Scientist: The target is EYQ54_06265, a UPF0235 protein from a Myxococcales bacterium, and the binder is an antibody Fv.

Target sequence: MADFPIPKSSPPEPPSASALHVESGPDWVGFWIHVTPRARQERIRGCHGDALRVAVKEPPVGGKANRACQALLAQALGVPRAAIDLDPAARGRRKRVRAHGDPEQLRIRLGALAARARLG

Starting Fv: VH: QVQLVQSGGGVVQPRRSLRLSCAASGFTFSKYYMHWVRQAPGKGLEWVAVIFYSGSRTYYADSVKGRFTVSRDNSKNTLYLQMNSLRAEDTSVYYCARLFWGGFGSSYYYEYFDTWGQGTLVTVSS VL: QPVLTQPPSASGSPGQRVTISCSGSSSFSSMDYANWYQQLPGTAPKLLIYSANKRPSGVPDRFSGSKSGTSASLAISGLQSEDEAVYYCAAEPGLFSRGLVFGGGTKLTVL

Structure prediction before any mutation:
Amino acid sequence: MADFPIPKSSPPEPPSASALHVESGPDWVGFWIHVTPRARQERIRGCHGDALRVAVKEPPVGGKANRACQALLAQALGVPRAAIDLDPAARGRRKRVRAHGDPEQLRIRLGALAARARLG
Amino acid sequence: QVQLVQSGGGVVQPRRSLRLSCAASGFTFSKYYMHWVRQAPGKGLEWVAVIFYSGSRTYYADSVKGRFTVSRDNSKNTLYLQMNSLRAEDTSVYYCARLFWGGFGSSYYYEYFDTWGQGTLVTVSS
Amino acid sequence: QPVLTQPPSASGSPGQRVTISCSGSSSFSSMDYANWYQQLPGTAPKLLIYSANKRPSGVPDRFSGSKSGTSASLAISGLQSEDEAVYYCAAEPGLFSRGLVFGGGTKLTVL
């Protein structure tokens, strides 16, 4: 598994939308997501602690939820699925993501997703 | 009109090198991921390599890792495949292909090769 | 080694329905984004079906795709002589693999 550094998590700060930490490299950004499987609707909005909230319809079985997260993140960030790396060793709902692309553009898109209010 | 025009093939001896080119027109080349796919005579398609739109990341089939290098020059709208240490089993028609992708939600996501080059034959023989 | 397995050949008479299977090895978790390509003799492949069951503009509705588990299927109804070609499925094995995989191809003969 080349080029997939996994930073060790710290105890979380109190959650807020402005708390999403986005690590940047020359052609990538890194961030945490919190996955809700078996959701009624698929969405990316807001944060759970320091992690971007991602809801998928797929069950958490056989990699289905991870594959749906990858596709949904790709669409939301404007990149193909190949640009979205999920940590394959992660087992819970909290997953490390690296997205490849223009870091400035991706950071702007992530900030907008982290700040989104739920539809009424 | 979206086009991919290939060049650089030919007959080479084993252990030699060859560089293939794929010239793109009719689209903003620097916004697309590009792939190489090959087909040995009388055989099926085999994926070879992918390069990200900036050139920053590449991935290869196990059969070519360490011997082939994909690259791109976005100022010249050209994709390249450098093939070193060629073997008889590398004999194939080589295609470049543009990745097209999009969709709404995971149920409507799509990702496929929408445009292919005409193919370039590489023959590796003694 | 991820593998997509297709029958090497298929045949049918004009007007009939033919199906072509594509079965993923254990490293595949789904066929949700599987594609089908048609390759006419001497030409580059052409997209026929994307995301398992969707047709791009310009592909006749007699071509259809389906998926079940780690398998995909292409169906051609109302078979015509111009359908004689090699058909390839293609899919990404999963999050733990970075490669794209093609099936071995199915040579369709119209009788």

Where is the site?

Colleague: It spans a helix around A71, the stretch from G78 to P88, and neighbours including D27 and H100. Binder residues carry H: or L: for heavy or light chain, target residues have no prefix, and numbering is sequential along each chain. All structures and binding changes here are computed, not measured.

Scientist: The starting Fv has no reliable pose, so its contacts are unknown. How does H:G103Y/H:E111D/L:S30G/L:R98T look for binding?

Colleague: Poor; predicted binding deteriorates. The mutant has no reliable pose either, so contacts cannot explain why.

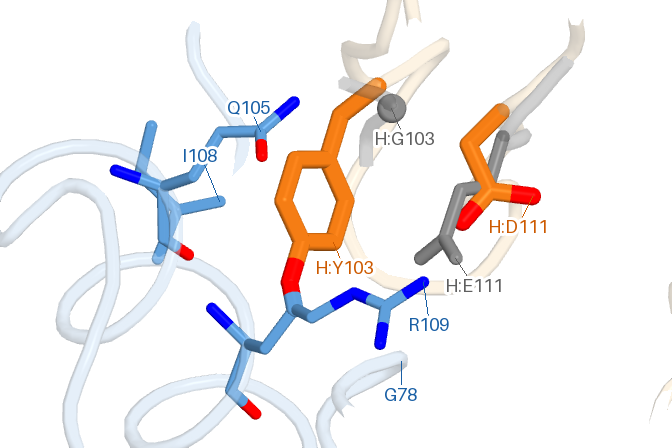
H:E111D and H:G103Y near target G78, Q105, I108 and R109, with the old binder laid onto the new pose, old side chains gray, new ones orange and target residues blue. Dashes in these pictures mark polar contacts in a single prediction; the text goes by what most predictions agree on, which may be fewer bonds.

Scientist: From the same start, what does H:S106P/L:S30Y/L:Y33M/L:F96W do to affinity?

Colleague: It reduces predicted affinity. Proline restricts a loop's backbone, but the placement remains uncertain and no single mutation can be blamed.

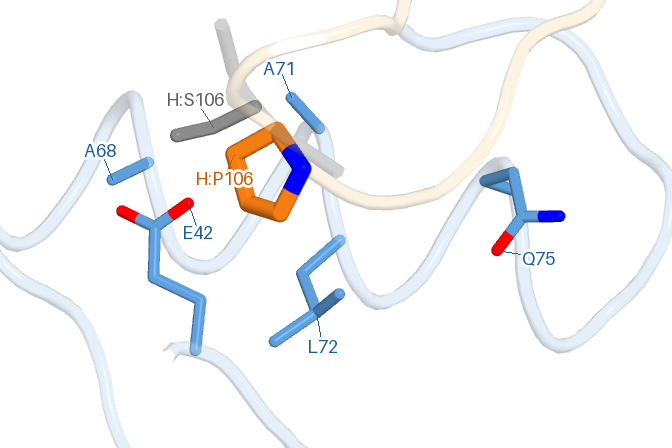
H:S106P with target E42, A68, A71, L72 and Q75.

Scientist: Does H:Y33Q/H:Y53L/H:L99K/H:S106R reduce the starting affinity?

Colleague: Yes, it is predicted to. It removes aromatic rings and adds positive charge, though without a settled pose neither is an established cause.

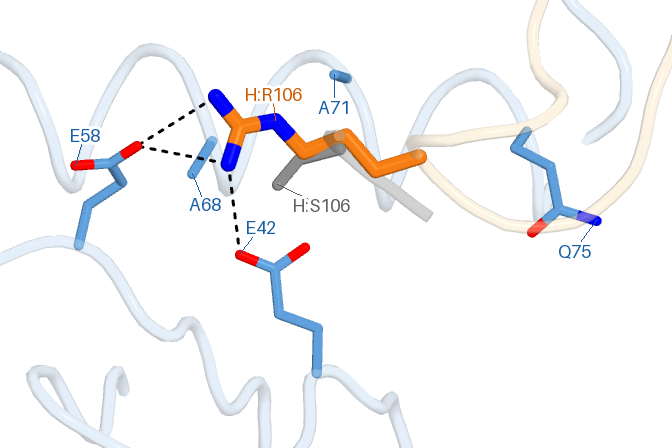
H:S106R with target E42, E58, A68, A71 and Q75.

Scientist: Would you expect H:E111I alone, in CDR-H3, to help the starting Fv engage?

Colleague: No, it should hinder engagement. Losing the acid may matter, but the model offers no trustworthy contacts to check.

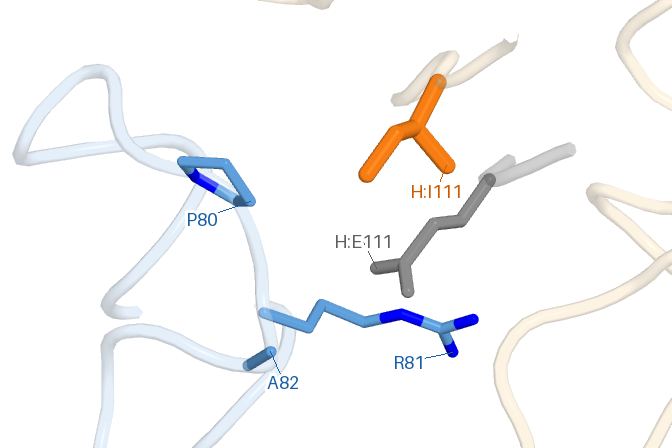
H:E111I with target P80, R81 and A82.

Scientist: How does H:Y33R/H:R57L/H:Y109D/L:R98S look against the start?

Colleague: Unfavorable; computed binding weakens. The pose is still unresolved, as is the reason.

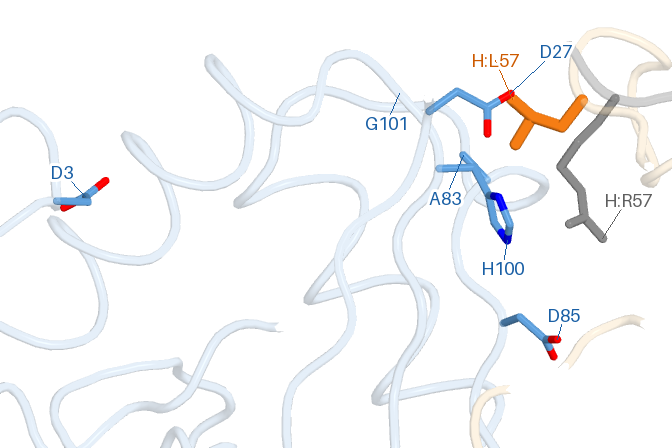
H:R57L with target D3, D27, A83, D85, H100 and G101.

Scientist: What does H:W101H, in CDR-H3, do to the starting affinity?

Colleague: It raises predicted affinity, making this mutant the current lead. A credible pose appears, with the histidine against V79 and P80. Its smaller ring probably fits this loop better than bulky tryptophan.

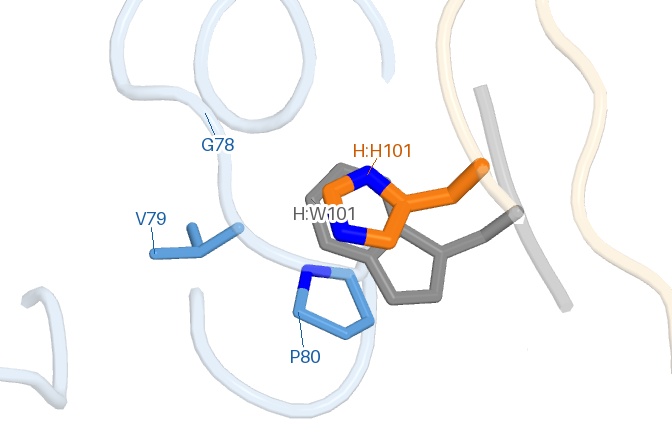
H:W101H with target G78, V79 and P80.

Scientist: In the current lead, L:F96 rests on P88. Does L:F96N reduce affinity?

Colleague: No, modelled affinity rises, and the mutation is carried forward. Asparagine hydrogen-bonds to the backbone of L86. That strand seems to reward a polar partner, which a phenyl ring cannot supply.

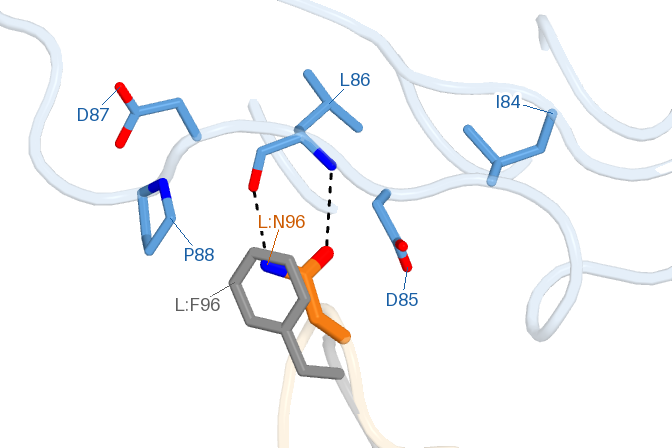
L:F96N with target I84, D85, L86, D87 and P88.

Scientist: L:S30 only grazes R67. Would you expect L:S30D to help?

Colleague: No, predicted engagement is about the same, so serine stays. Aspartate does form a salt bridge with R67, but the cost of shedding water may cancel the attraction.

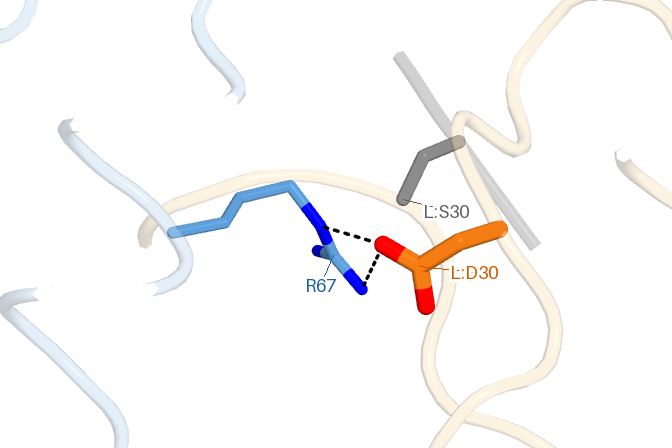
L:S30D with target R67.

Scientist: H:F52 packs against the target's H100. How does H:F52H look?

Colleague: Poor; modelled binding deteriorates, and the current lead stands. Histidine leaves H100 and only brushes A82 and A83. H:R57 trades its salt bridge with D27 for one with D85, and the L:P93 backbone gains a hydrogen bond to R67. The smaller, more polar ring probably fills this spot less well.

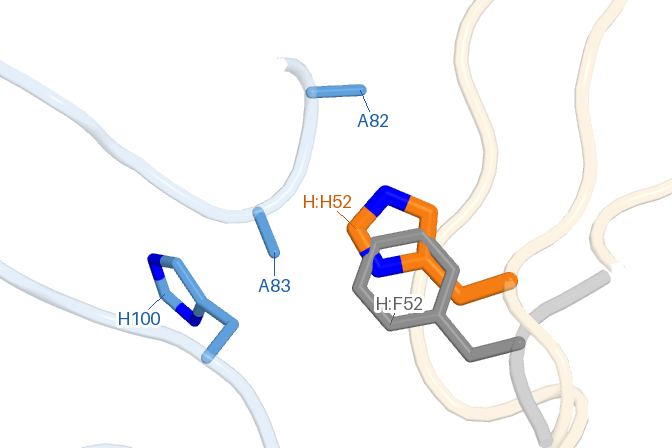
H:F52H with target A82, A83 and H100.

Scientist: Besides H:F52 on H100, the current lead has H:Y53 hydrogen-bonded to the G78 backbone and H:F104 skimming Q75. H:R57 pairs with D27, and both packs on and hydrogen-bonds to H100. What does H:F52Y/H:Y53L/H:R57T/H:F104N do to affinity?

Colleague: It raises computed affinity, and this becomes the current lead. H:Y52 covers A83, H100 and G101. H:L53 has no lasting contact, H:T57 just brushes D27, G101 and D102, and H:N104 still skims Q75.

Elsewhere, H:Y33 gains the G78 backbone bond and packs on V79, while H:Y59 hydrogen-bonds to H100. H:H101 loses P80 and H:Y109 loses A74. Neighbours may be compensating for the lost bonds, but no single mutation can take the credit.

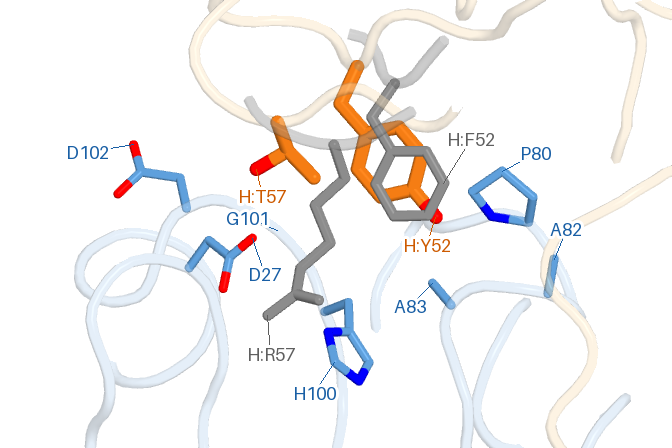
H:F52Y and H:R57T with target D27, P80, A82, A83, H100, G101 and D102.

Scientist: H:H101 now lies against V79. Does H:H101Y reduce affinity?

Colleague: Yes, predicted affinity falls, so histidine stays. Tyrosine packs along G78, V79 and P80 and hydrogen-bonds to the G78 backbone, while H:T57 gains a hydrogen bond to D27 and L:S29 one to R67. However, L:D32 loses its salt bridge with R67, L:R98 its packing on H100, and H:Y52 its packing on G101. The larger ring may shift the whole Fv, consistent with tryptophan also faring worse than histidine.

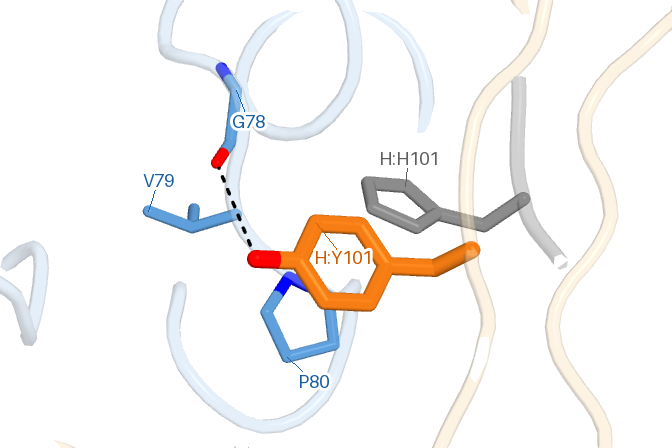
H:H101Y with target G78, V79 and P80.

Scientist: H:Y52 sits on A83, H100 and G101. Would you expect H:Y52W to help?

Colleague: No, it should hinder engagement, and it is dropped. Tryptophan keeps A83 and H100 but not G101. H:Y33 loses G78 and V79, and H:Y59 its bond to H100. New contacts of H:T57 with D27, H:H101 with P80 and L:L95 with P88 apparently fail to compensate. Given the histidine result, a single six-membered ring seems the best fit.

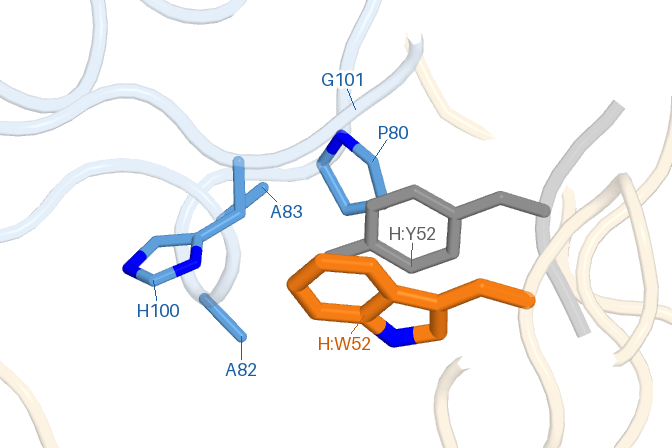
H:Y52W with target P80, A82, A83, H100 and G101.

Scientist: L:S29 makes glancing contact with R67. How does L:S29T look?

Colleague: Unremarkable, with predicted binding essentially unchanged, so the current lead stands. Threonine touches R67 just as lightly, though L:L95 picks up P88. An extra methyl probably matters little at this fringe.

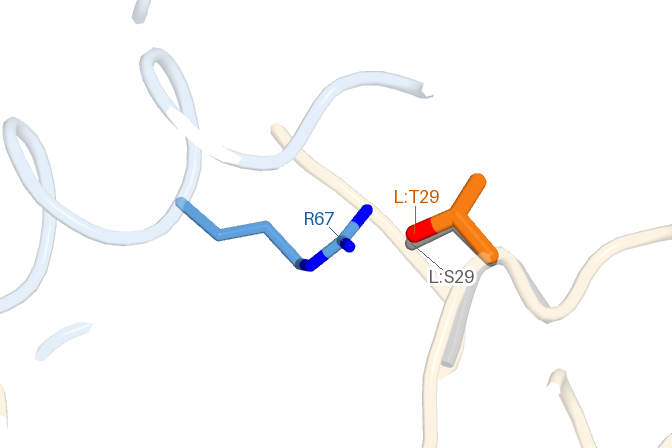
L:S29T with target R67.

Scientist: So H:Y52 still covers A83, H100 and G101, H:T57 brushes D27, G101 and D102, and L:S29 grazes R67. L:R98 pairs with D85, hydrogen-bonds to the A82 backbone and H100, and packs on H100. What does H:Y52F/H:T57R/L:S29T/L:R98K do to affinity?

Colleague: It raises predicted affinity and becomes the current lead. The restored H:F52 packs on A82, A83 and H100, and H:R57 regains its D27 salt bridge and its hold on H100. L:K98 leaves H100, keeps the D85 and A82 bonds, and packs on A82. L:T29 only skims G62 and R67.

H:E111 gains a salt bridge with R81 and H:H101 recovers P80. Against that, H:Y33 loses G78 and V79, H:Y59 loses its H100 bond, and L:D32 comes near the like-charged E58. Better charge pairing may explain the gain, but the mutations' shares cannot be separated.

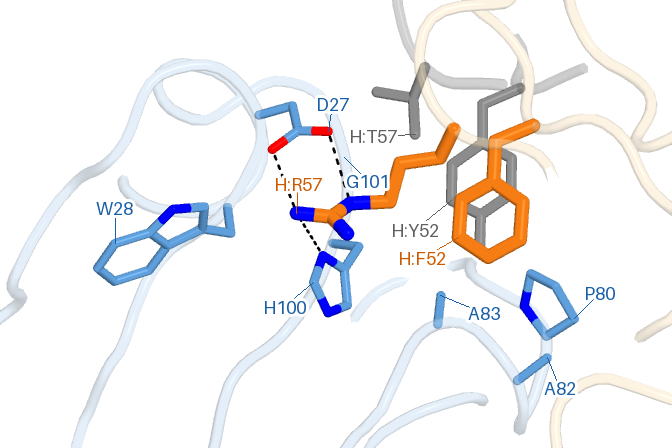
H:Y52F and H:T57R with target D27, W28, P80, A82, A83, H100 and G101.

Scientist: Which design is best overall?

Colleague: That last mutant, with a confident interface and far better predicted binding than the start. It carries H:Y53L/H:W101H/H:F104N/L:S29T/L:F96N/L:R98K.

Its sequence: VH: QVQLVQSGGGVVQPRRSLRLSCAASGFTFSKYYMHWVRQAPGKGLEWVAVIFLSGSRTYYADSVKGRFTVSRDNSKNTLYLQMNSLRAEDTSVYYCARLFHGGNGSSYYYEYFDTWGQGTLVTVSS VL: QPVLTQPPSASGSPGQRVTISCSGSSSFTSMDYANWYQQLPGTAPKLLIYSANKRPSGVPDRFSGSKSGTSASLAISGLQSEDEAVYYCAAEPGLNSKGLVFGGGTKLTVL

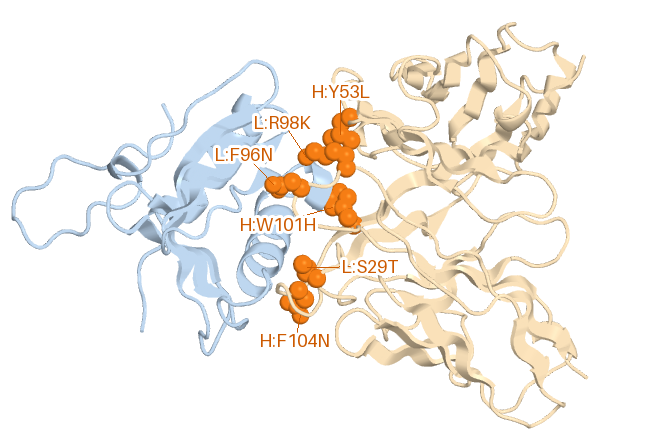
The whole final complex, target pale blue and binder pale orange, with side chains that differ from the start as orange spheres.

Scientist: What does this target want from a binder?

Colleague: The predictions most directly favor a compact histidine at H:101 against V79 and P80, asparagine at L:96 for the L86 backbone, and a six-membered aromatic ring at H:52 beside A83 and H100.

The final model also suggests matching charges: acids at H:111 and L:92 for R81, and bases at H:57 for D27 and L:98 for D85. H:Y109 and L:Y33 pack on A71 and R81, H:Y33 and H:L99 cover P80, and L:L95 lies between the helix and P88. The CDR-H3 backbone hydrogen-bonds to Q75, and H:S106 to E42.

The predictions argue against larger rings at H:101, histidine or tryptophan at H:52, and isoleucine at H:111. Extra contacts alone promise little, since neither the added salt bridge to R67 nor the broader packing on the G78 loop improves computed binding.